The target is 7,8-dihydroneopterin aldolase from Hyphomicrobiales.

Target sequence: MSGRYTITMKNCAFYAYHGVLPEEERMGQRFFVDVTVDVDDAAALADDFTNAVDYGGLYPVVGAVVTERRFQLIEALAAAIAEAVAAYHQAITRVEVAVRKPSVPIPGILDHVEARLVRDVR

Starting nanobody (VHH) binder, numbered sequentially and not by an antibody scheme: QWQLVESGGGLVQAGGSLRLSCTASGFTVSNYIMGWYRQTAGNEREWVAFILRSGSTIYADSVKGRFTISRDNAKNTVYLQMNSLKPEDTAVYYCAAIDPRSGKLSWGQGTPVTVSS

Predicted structure:
């Protein structure tokens, strides 16, 4: 894995309206997102600021998908985020997305349900 | 001097089309995440579309299939082609540039669009 490294944005919080229930669509809730990208980028290892993956723009791109698209399933949301992140920069070789939904409409006590998706990118 | 200038807004009948333009000066659009937002009176700005540095595009659900964002690097200009317009599309449309290094979002002055029935 010559010249590869990982960048993680952890626990990004968004208010959004995903879910199958009418109450979820009407009221919304918080969702939490982790994004990890594997980067094959000689520029960063050579301290080449101009050509390195600039991750300051990943947050607003993820935010736009989470807040301005709507999915019934958090698996579908994770896939949409991964697609946008994979297209963010050509040096990205792998994307991992986790979406957490704390307010699960089931009769039980748990912290959250999580959907985790890995997408390999050439 | 850094600047974004929108044009192309106006009044249009429902079902019609408009093309918005956003010309940048002081920076190169292909180095930024370029996009469009819109705002109705009394509401916060709503994301519409991005064109990423790679050229890939993503859209809000409310406009997908009707709007197309594009970029002309030679003219340093971003476009929003708006088809099948609905009264709900009535808003002030803002061009936006996101610095991918800092996440800082910068705006143009806006161009109003009115869609009448």
């Amino acid at each position: 894995m010559s010249g590869r490294y990982t960048i993680t944005m952890k626990n990004c919080a968004f208010y959004a309206y995903h879910g199958v229930l009418p109450e979820e669509e009407r009221m919304g809730q918080r969702f939490f997102v982790d994004v990890t990208v594997d980067v094959d980028d000689a520029a960063a290892l050579a301290d080449d600021f101009t050509n390195a993956v600039d991750y300051g723009g990943l947050y607003p791109v993820v935010g736009a998908v989470v807040t301005e698209r709507r999915f019934q399933l958090i698996e579908a949301l994770a896939a949409a985020i991964a697609e946008a992140v994979a297209a963010y920069h050509q040096a990205i070789t792998r994307v991992e997305v986790a979406v957490r939904k704390p307010s699960v409409p089931i009769p039980g006590i748990l912290d959250h349900v999580e959907a985790r998706l890995v997408r390999d990118v050439r | 001097q850094w600047q974004l200038v929108e044009s192309g807004g106006g009044l249009v009948q429902a079902g019609g089309s408009l093309r918005l333009s956003c010309t940048a000066s002081g920076f190169t659009v292909s180095n930024y995440i370029m996009g469009w937002y819109r705002q109705t009176a009394g509401n916060e700005r709503e994301w519409v579309a991005f064109i990423l540095r790679s050229g890939s595009t993503i859209y809000a659900d409310s406009v997908k299939g009707r709007f197309t964002i594009s970029r002309d690097n030679a003219k340093n200009t971003v476009y929003l082609q708006m088809n099948s317009l609905k009264p709900e599309d009535t808003a002030v449309y803002y061009c936006a540039a996101i610095d991918p290094r800092s996440g800082k979002l910068s705006w143009g002055q806006g161009t109003p669009v009115t869609v009448s029935s």

All structures and binding outcomes here are predictions, with no experimental measurements behind them.

## Round 1

The Leu52Phe/Arg101Trp variant's predicted grip on the target is far tighter than the starting design's. In CDR2, Phe52 keeps leucine's contacts with target Ala87 and Tyr88 and also reaches Val61. In CDR3, Arg101 rests only on target Phe49, whereas Trp101 extends over Ala52, Val53 and Asp54 as well. Both aromatic rings plausibly bury more surface, though their contributions cannot be separated. This variant becomes the baseline.

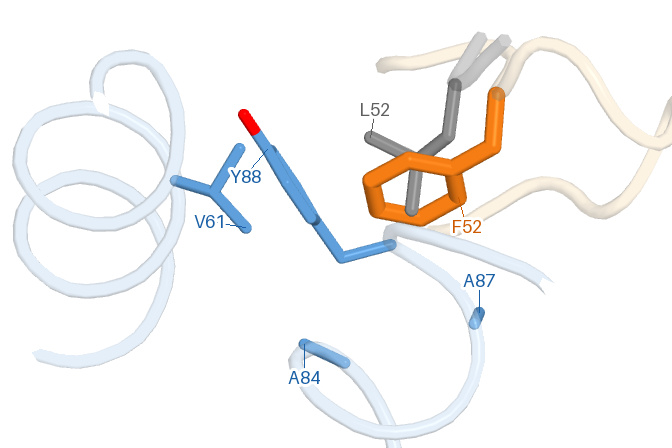
Leu52Phe beside target Val61, Ala84, Ala87 and Tyr88, with the old side chain gray, the new one orange and target residues blue. Dashes in these pictures mark polar contacts in a single prediction; the text counts only contacts that most of the models share.

## Round 2

If Arg53Pro/Pro100Ala is introduced, binding is expected to weaken greatly. Proline at CDR2 position 53 gives up a salt bridge to target Asp54 and a hydrogen bond to the Tyr88 backbone. In CDR3, Pro100 lies against target Asp54 and hydrogen-bonds through its backbone to Gly56, Gly57 and Tyr88, all of which alanine merely grazes. Binder Trp101 also loses target Ala52 and Val53. Neither edit is kept.

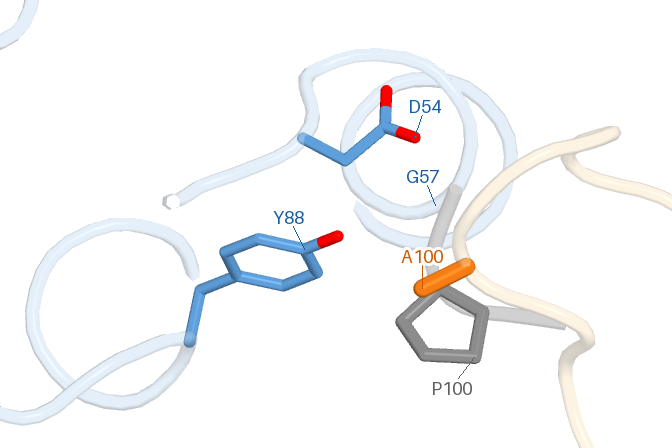
Pro100Ala near target Asp54, Gly57 and Tyr88.

## Round 3

According to the prediction, Phe50Asn/Asp99Trp makes the binder much worse at holding the target. In the baseline, CDR2 Phe50 covers Val61 and Ala64 on a target helix, while CDR3 Asp99 only brushes target Gly57. The variant cannot be placed reliably, so its contacts are unknown. Polar asparagine probably suits that nonpolar patch poorly, but the bulky tryptophan could also interfere. The baseline stands.

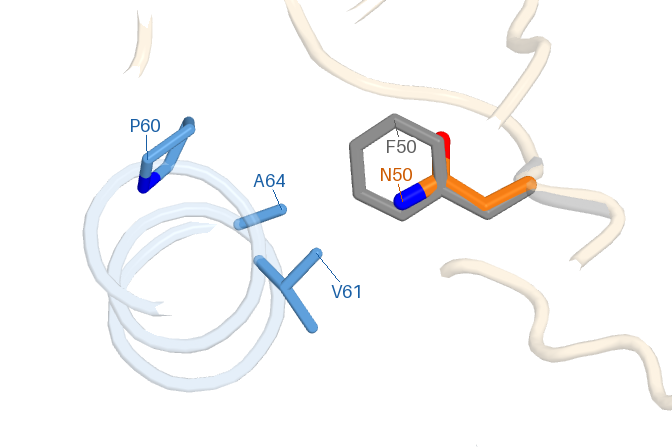
Phe50Asn laid onto the baseline pose, with target Pro60, Val61 and Ala64.

## Round 4

In the Arg53Pro/Ser56Asn variant, the binder's modelled hold on the target is stronger. In CDR2, Ser56 hardly reaches target Ala87, but the longer asparagine rests against it and hydrogen-bonds to its backbone. Elsewhere, binder Trp47 meets target Val65, binder Ile58 meets target Ala84, and binder Lys64 trades proximity to target Arg69 for a salt bridge with Glu83. These gains apparently outweigh the lost Arg53 bonds, which suggests that Pro100Ala contributes to the decline in round 2. Both edits enter the baseline.

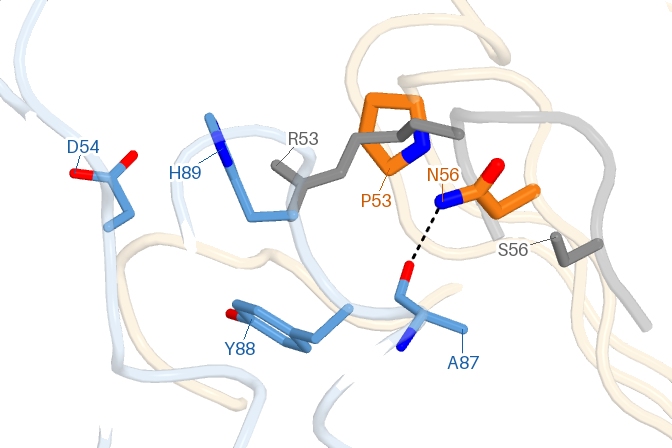
Arg53Pro/Ser56Asn with target Asp54, Ala87, Tyr88 and His89.

## Round 5

Applied to the baseline, Asn56Ser/Trp101Lys is predicted to disfavor binding. Serine surrenders the hydrogen bond and packing at target Ala87. Trp101 lies on target Phe49 and Asp54, whereas lysine only skims Asp54 and Gly56. A positive charge near that aspartate seems a poor substitute for a broad ring, although either edit may account for the loss. The baseline is unchanged.

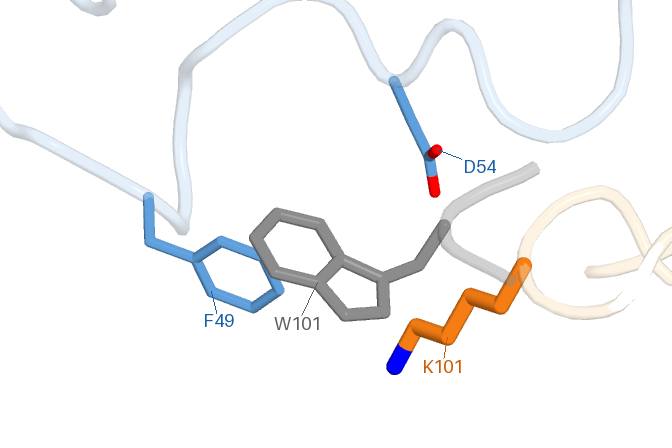
Trp101Lys beside target Phe49 and Asp54.

## Round 6

Against the target, the Trp101Arg/Leu105Arg variant is predicted to perform far worse than the baseline. The first edit removes the ring covering target Phe49 and Asp54, and the second puts a charge at a CDR3 position with no stable target contact in the baseline. No dependable binding geometry emerges, so lost aromatic packing is only a plausible cause. Both edits are dropped.

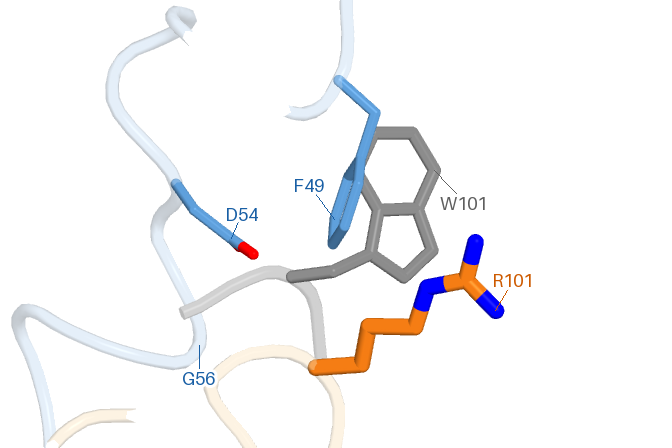
Trp101Arg with target Phe49, Asp54 and Gly56.

## Round 7

The Phe52Leu/Trp101Arg variant's computed grip is far looser than the baseline's. Leu52 still contacts target Ala87 and Tyr88 but falls short of Val61. Arg101 no longer rests on target Phe49 and makes only glancing contact with Ala52 and Asp54. This reversal of round 1 supports the value of the aromatic pair in a second background, and the baseline retains both rings.

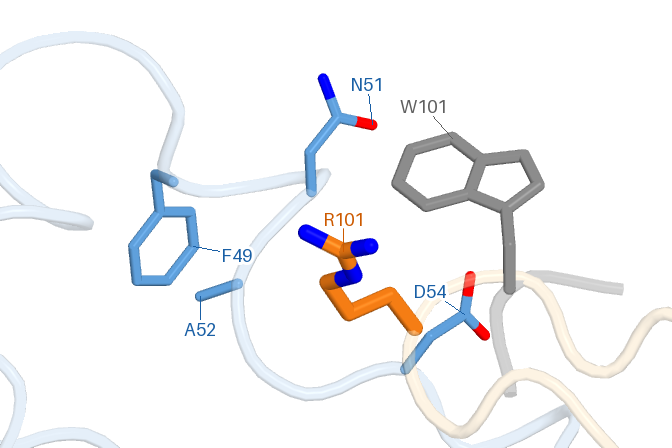
Trp101Arg near target Phe49, Asn51, Ala52 and Asp54.

## Round 8

If Phe50Arg/Phe52Trp is introduced, predicted binding weakens sharply. The two CDR2 phenylalanines share target Val61, with Phe50 also covering target Ala64 and Phe52 covering target Ala87 and Tyr88. The variant's placement is uncertain. Arginine would bring a charge into this largely nonpolar area, and tryptophan may be too large for it. Neither edit is carried forward.

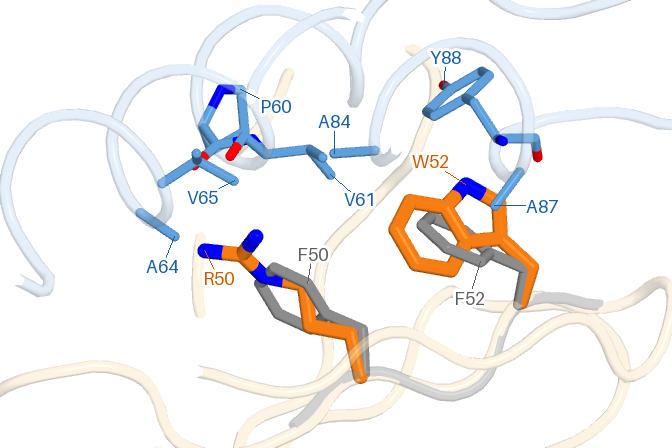
Phe50Arg/Phe52Trp laid onto the baseline pose, with target residues including Val61, Ala64, Ala87 and Tyr88.

## Round 9

According to the prediction, Phe52Ile/Trp101Pro leaves the binder far less able to hold the target. The edits remove the rings facing target Val61 and Phe49, respectively, and no trustworthy complex results. Both replacements are nonpolar, so hydrophobicity alone appears insufficient for this pair of positions. Proline may additionally distort CDR3. The baseline stays in place.

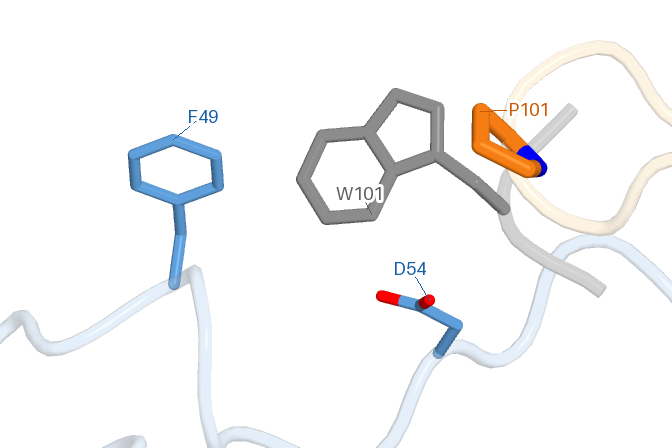
Trp101Pro laid onto the baseline pose, beside target Phe49 and Asp54.

## Round 10

In the Pro100His/Trp101Arg variant, the expected hold on the target is much weaker. These CDR3 neighbors both lean on target Asp54 in the baseline, and the Pro100 backbone bonds to target Gly56 and Gly57. The new contacts cannot be assigned with confidence. Replacing both residues may cost the loop its rigidity along with its main packing surface. The variant is set aside.

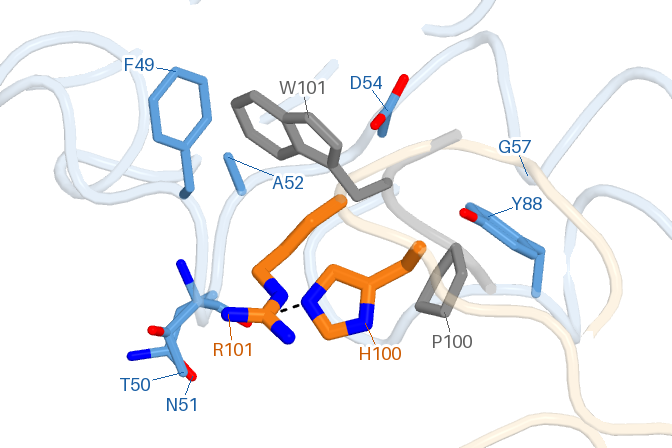
Pro100His/Trp101Arg with target residues including Phe49, Asp54, Gly57 and Tyr88.

## Round 11

Applied to the baseline, Ile33Leu/Phe50Arg strongly disfavors modelled binding. Ile33 in CDR1 contacts target Gly57 and Tyr88, and leucine preserves its chemistry while changing its branching. Arginine in place of Phe50, opposite target Val61 and Ala64, is the more drastic change and the likelier cause, but the variant has no well-defined placement to confirm this. The baseline is retained.

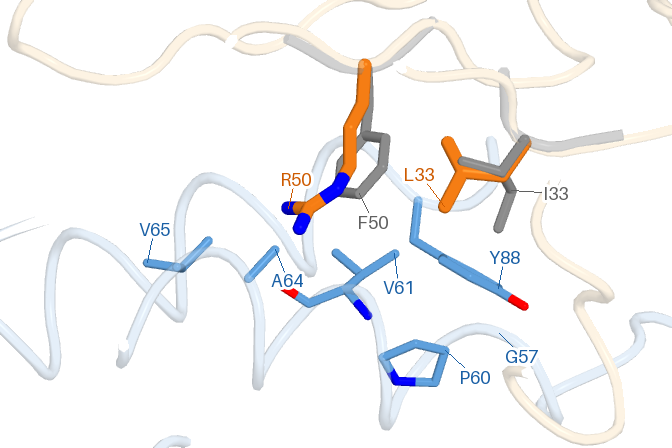
Ile33Leu/Phe50Arg laid onto the baseline pose, with target residues including Gly57, Val61, Ala64 and Tyr88.

## Round 12

Against the target, Asn56Val/Ser102Met is computed to perform worse than the baseline. Val56 still touches target Ala87, but its side chain cannot form asparagine's hydrogen bond. In CDR3, Met102 reaches target Phe49, where serine only brushes Gly56. The binder shifts, losing its packing on target Val65 and Ala84 and its salt bridge to Glu83. The added contacts apparently do not compensate, and neither edit is kept.

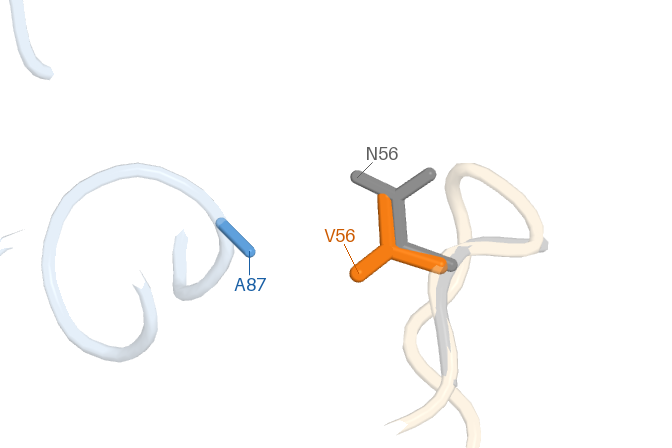
Asn56Val beside target Ala87, with the old binder laid onto the new pose.

## Round 13

The Ile33Gln/Phe50Leu variant's predicted grip is much looser than the baseline's. Glutamine puts a polar group where Ile33 meets target Gly57 and Tyr88, and leucine offers less surface than Phe50 to target Val61 and Ala64. Either could undermine the nonpolar packing, though the modelled complex is too uncertain to show how. The baseline carries on.

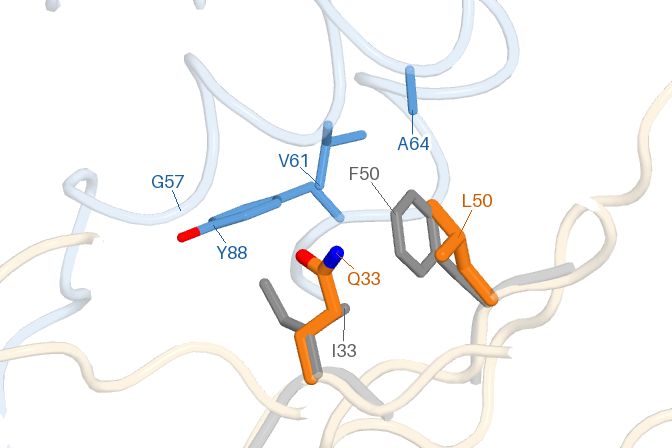
Ile33Gln/Phe50Leu laid onto the baseline pose, with target Gly57, Val61, Ala64 and Tyr88.

## Round 14

If Phe52Val/Ile98Met is introduced, binding is expected to fall steeply. Valine is probably too short to span target Val61, Ala87 and Tyr88 as Phe52 does. In CDR3, flexible methionine replaces the branched isoleucine resting on target Pro60. The variant has no reliable bound arrangement, and the two effects cannot be disentangled. Both edits are discarded.

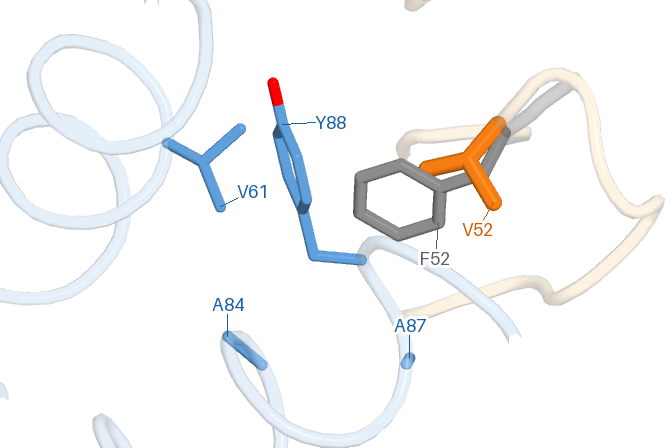
Phe52Val laid onto the baseline pose, near target Val61, Ala84, Ala87 and Tyr88.

## Round 15

According to the prediction, Pro53Arg/Asp99Arg makes the binder better at holding the target. Unlike proline, Arg53 forms a salt bridge with target Asp54 and a hydrogen bond to the Tyr88 backbone. Framework Asp61 gains hydrogen bonds to the backbone of target Glu68 and Arg70, while binder Asn56 loses its contacts with target Ala87. Asp99 only grazes target Gly57 and Arg99 has no lasting target partner, so contacts do not explain any benefit from that edit. Both edits join the baseline.

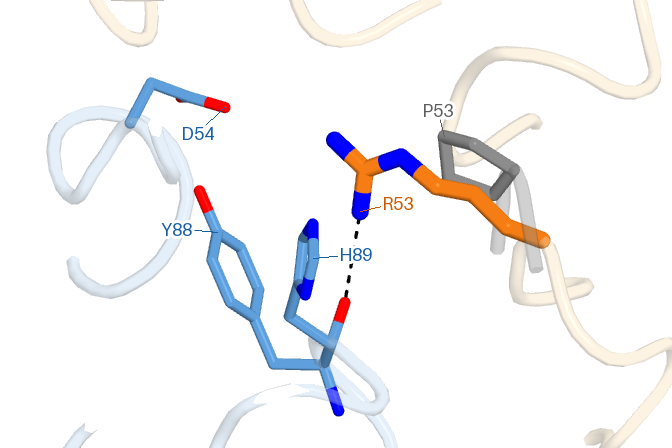
Pro53Arg with target Asp54, Tyr88 and His89.

## Round 16

In the Ile98Leu/Trp101Asn variant, the computed hold on the target is far weaker. Baseline Trp101 now covers target Phe49 and the stretch from Ala52 to Tyr55. Asparagine keeps the Phe49 contact and a backbone hydrogen bond to target Asp54 but loses the remaining packing. Leu98 retains target Pro60 and adds Gly57, which points to position 101 as the likelier source of the loss. The baseline is kept.

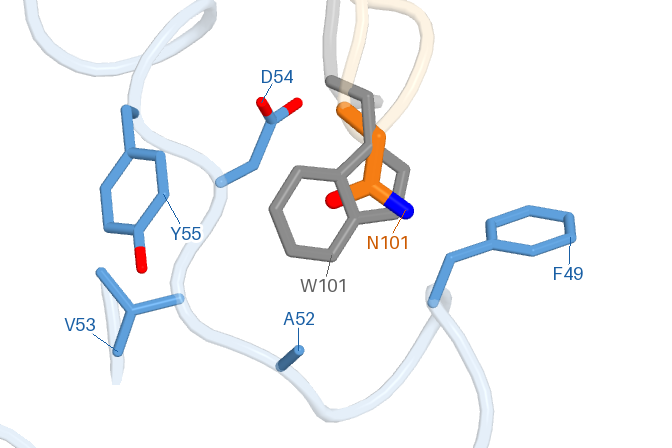
Trp101Asn beside target Phe49, Ala52, Val53, Asp54 and Tyr55.

## Round 17

Applied to the baseline, Arg53His/Ile58Pro is predicted to disfavor binding heavily. Histidine, shorter than arginine and mostly uncharged, loses the salt bridge to target Asp54 and only skims Tyr88. Proline removes the faint contacts of Ile58 with target Val65 and Ala84 and might disturb the CDR2 backbone. Binder Asn56 regains packing on target Ala87, apparently too little to offset this. Neither edit is adopted.

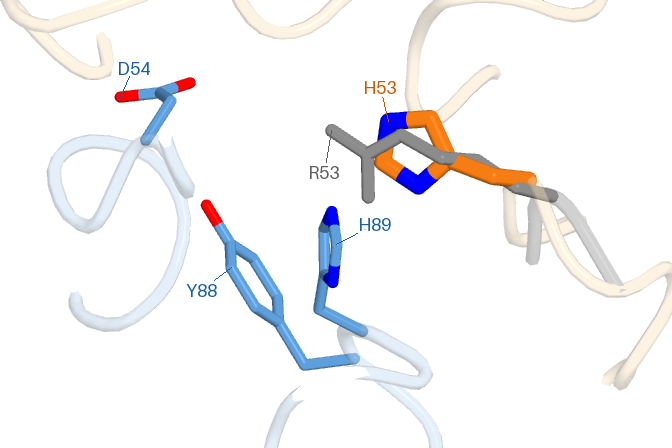
Arg53His near target Asp54, Tyr88 and His89.

## Round 18

Against the target, Arg53Thr/Gly103Asn is expected to perform far worse than the baseline. Threonine makes neither of arginine's bonds to target Asp54 and Tyr88, and binder Pro100 also loses its packing on that aspartate. CDR3 position 103 remains in marginal contact with target Gly56 and Pro60, although replacing glycine could restrict the loop. The lost Arg53 bonds are the most visible explanation. The baseline is unchanged.

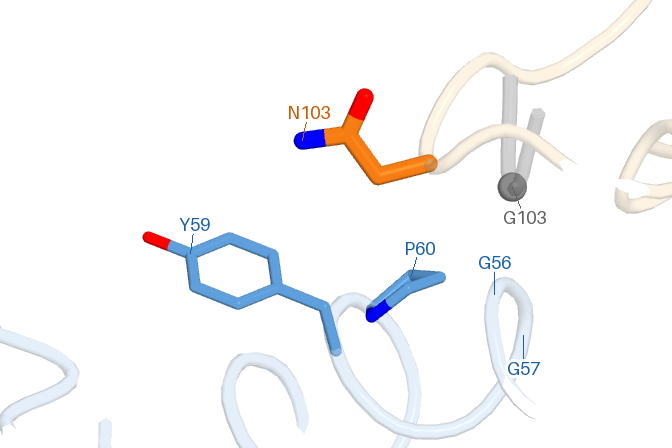
Gly103Asn with target Gly56, Gly57, Tyr59 and Pro60.

## Resulting design

The best design is the round 15 variant, which carries Leu52Phe/Ser56Asn/Asp99Arg/Arg101Trp and is predicted to bind far better than the starting nanobody.

Final sequence: QWQLVESGGGLVQAGGSLRLSCTASGFTVSNYIMGWYRQTAGNEREWVAFIFRSGNTIYADSVKGRFTISRDNAKNTVYLQMNSLKPEDTAVYYCAAIRPWSGKLSWGQGTPVTVSS

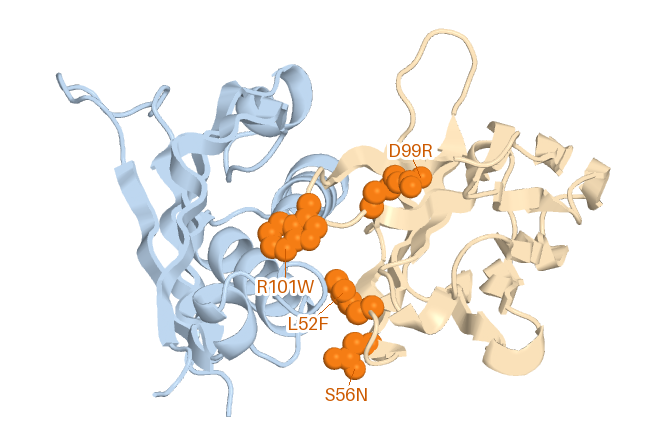
The whole final complex, with the target pale blue, the binder pale orange and side chains that differ from the start as orange spheres.

The predictions favor aromatic side chains on two parts of the target. Binder Phe50 and Phe52 cover the helical surface formed by target Val61, Ala64, Ala87 and Tyr88, while binder Trp101 spreads over target Phe49 and Ala52 through Tyr55. Nonpolar support comes from binder Ile33, Ile98 and Pro100, against target Tyr88, Pro60 and Asp54, respectively. Framework Trp47 rests on target Ala64 and Glu68, and framework Asp61 forms a salt bridge with target Arg69, although no edit tests either.

In CDR2, the favored polar contact is binder Arg53 reaching target Asp54 and the Tyr88 backbone. Its removal accompanies an improvement only when Asn56 arrives and bonds to target Ala87. Neither Asn56 nor Arg99 has a steady target contact in the final complex, so their roles there remain uncertain.

Because the edits come in pairs, preferences at single positions are inferences. Taken together, the predictions favor keeping phenylalanine at binder positions 50 and 52, arginine at 53, proline at 100 and tryptophan at 101. They argue against polar, charged or smaller residues at 50, aliphatic residues at 52, and exchanging the broad ring at 101 for a charged or small side chain.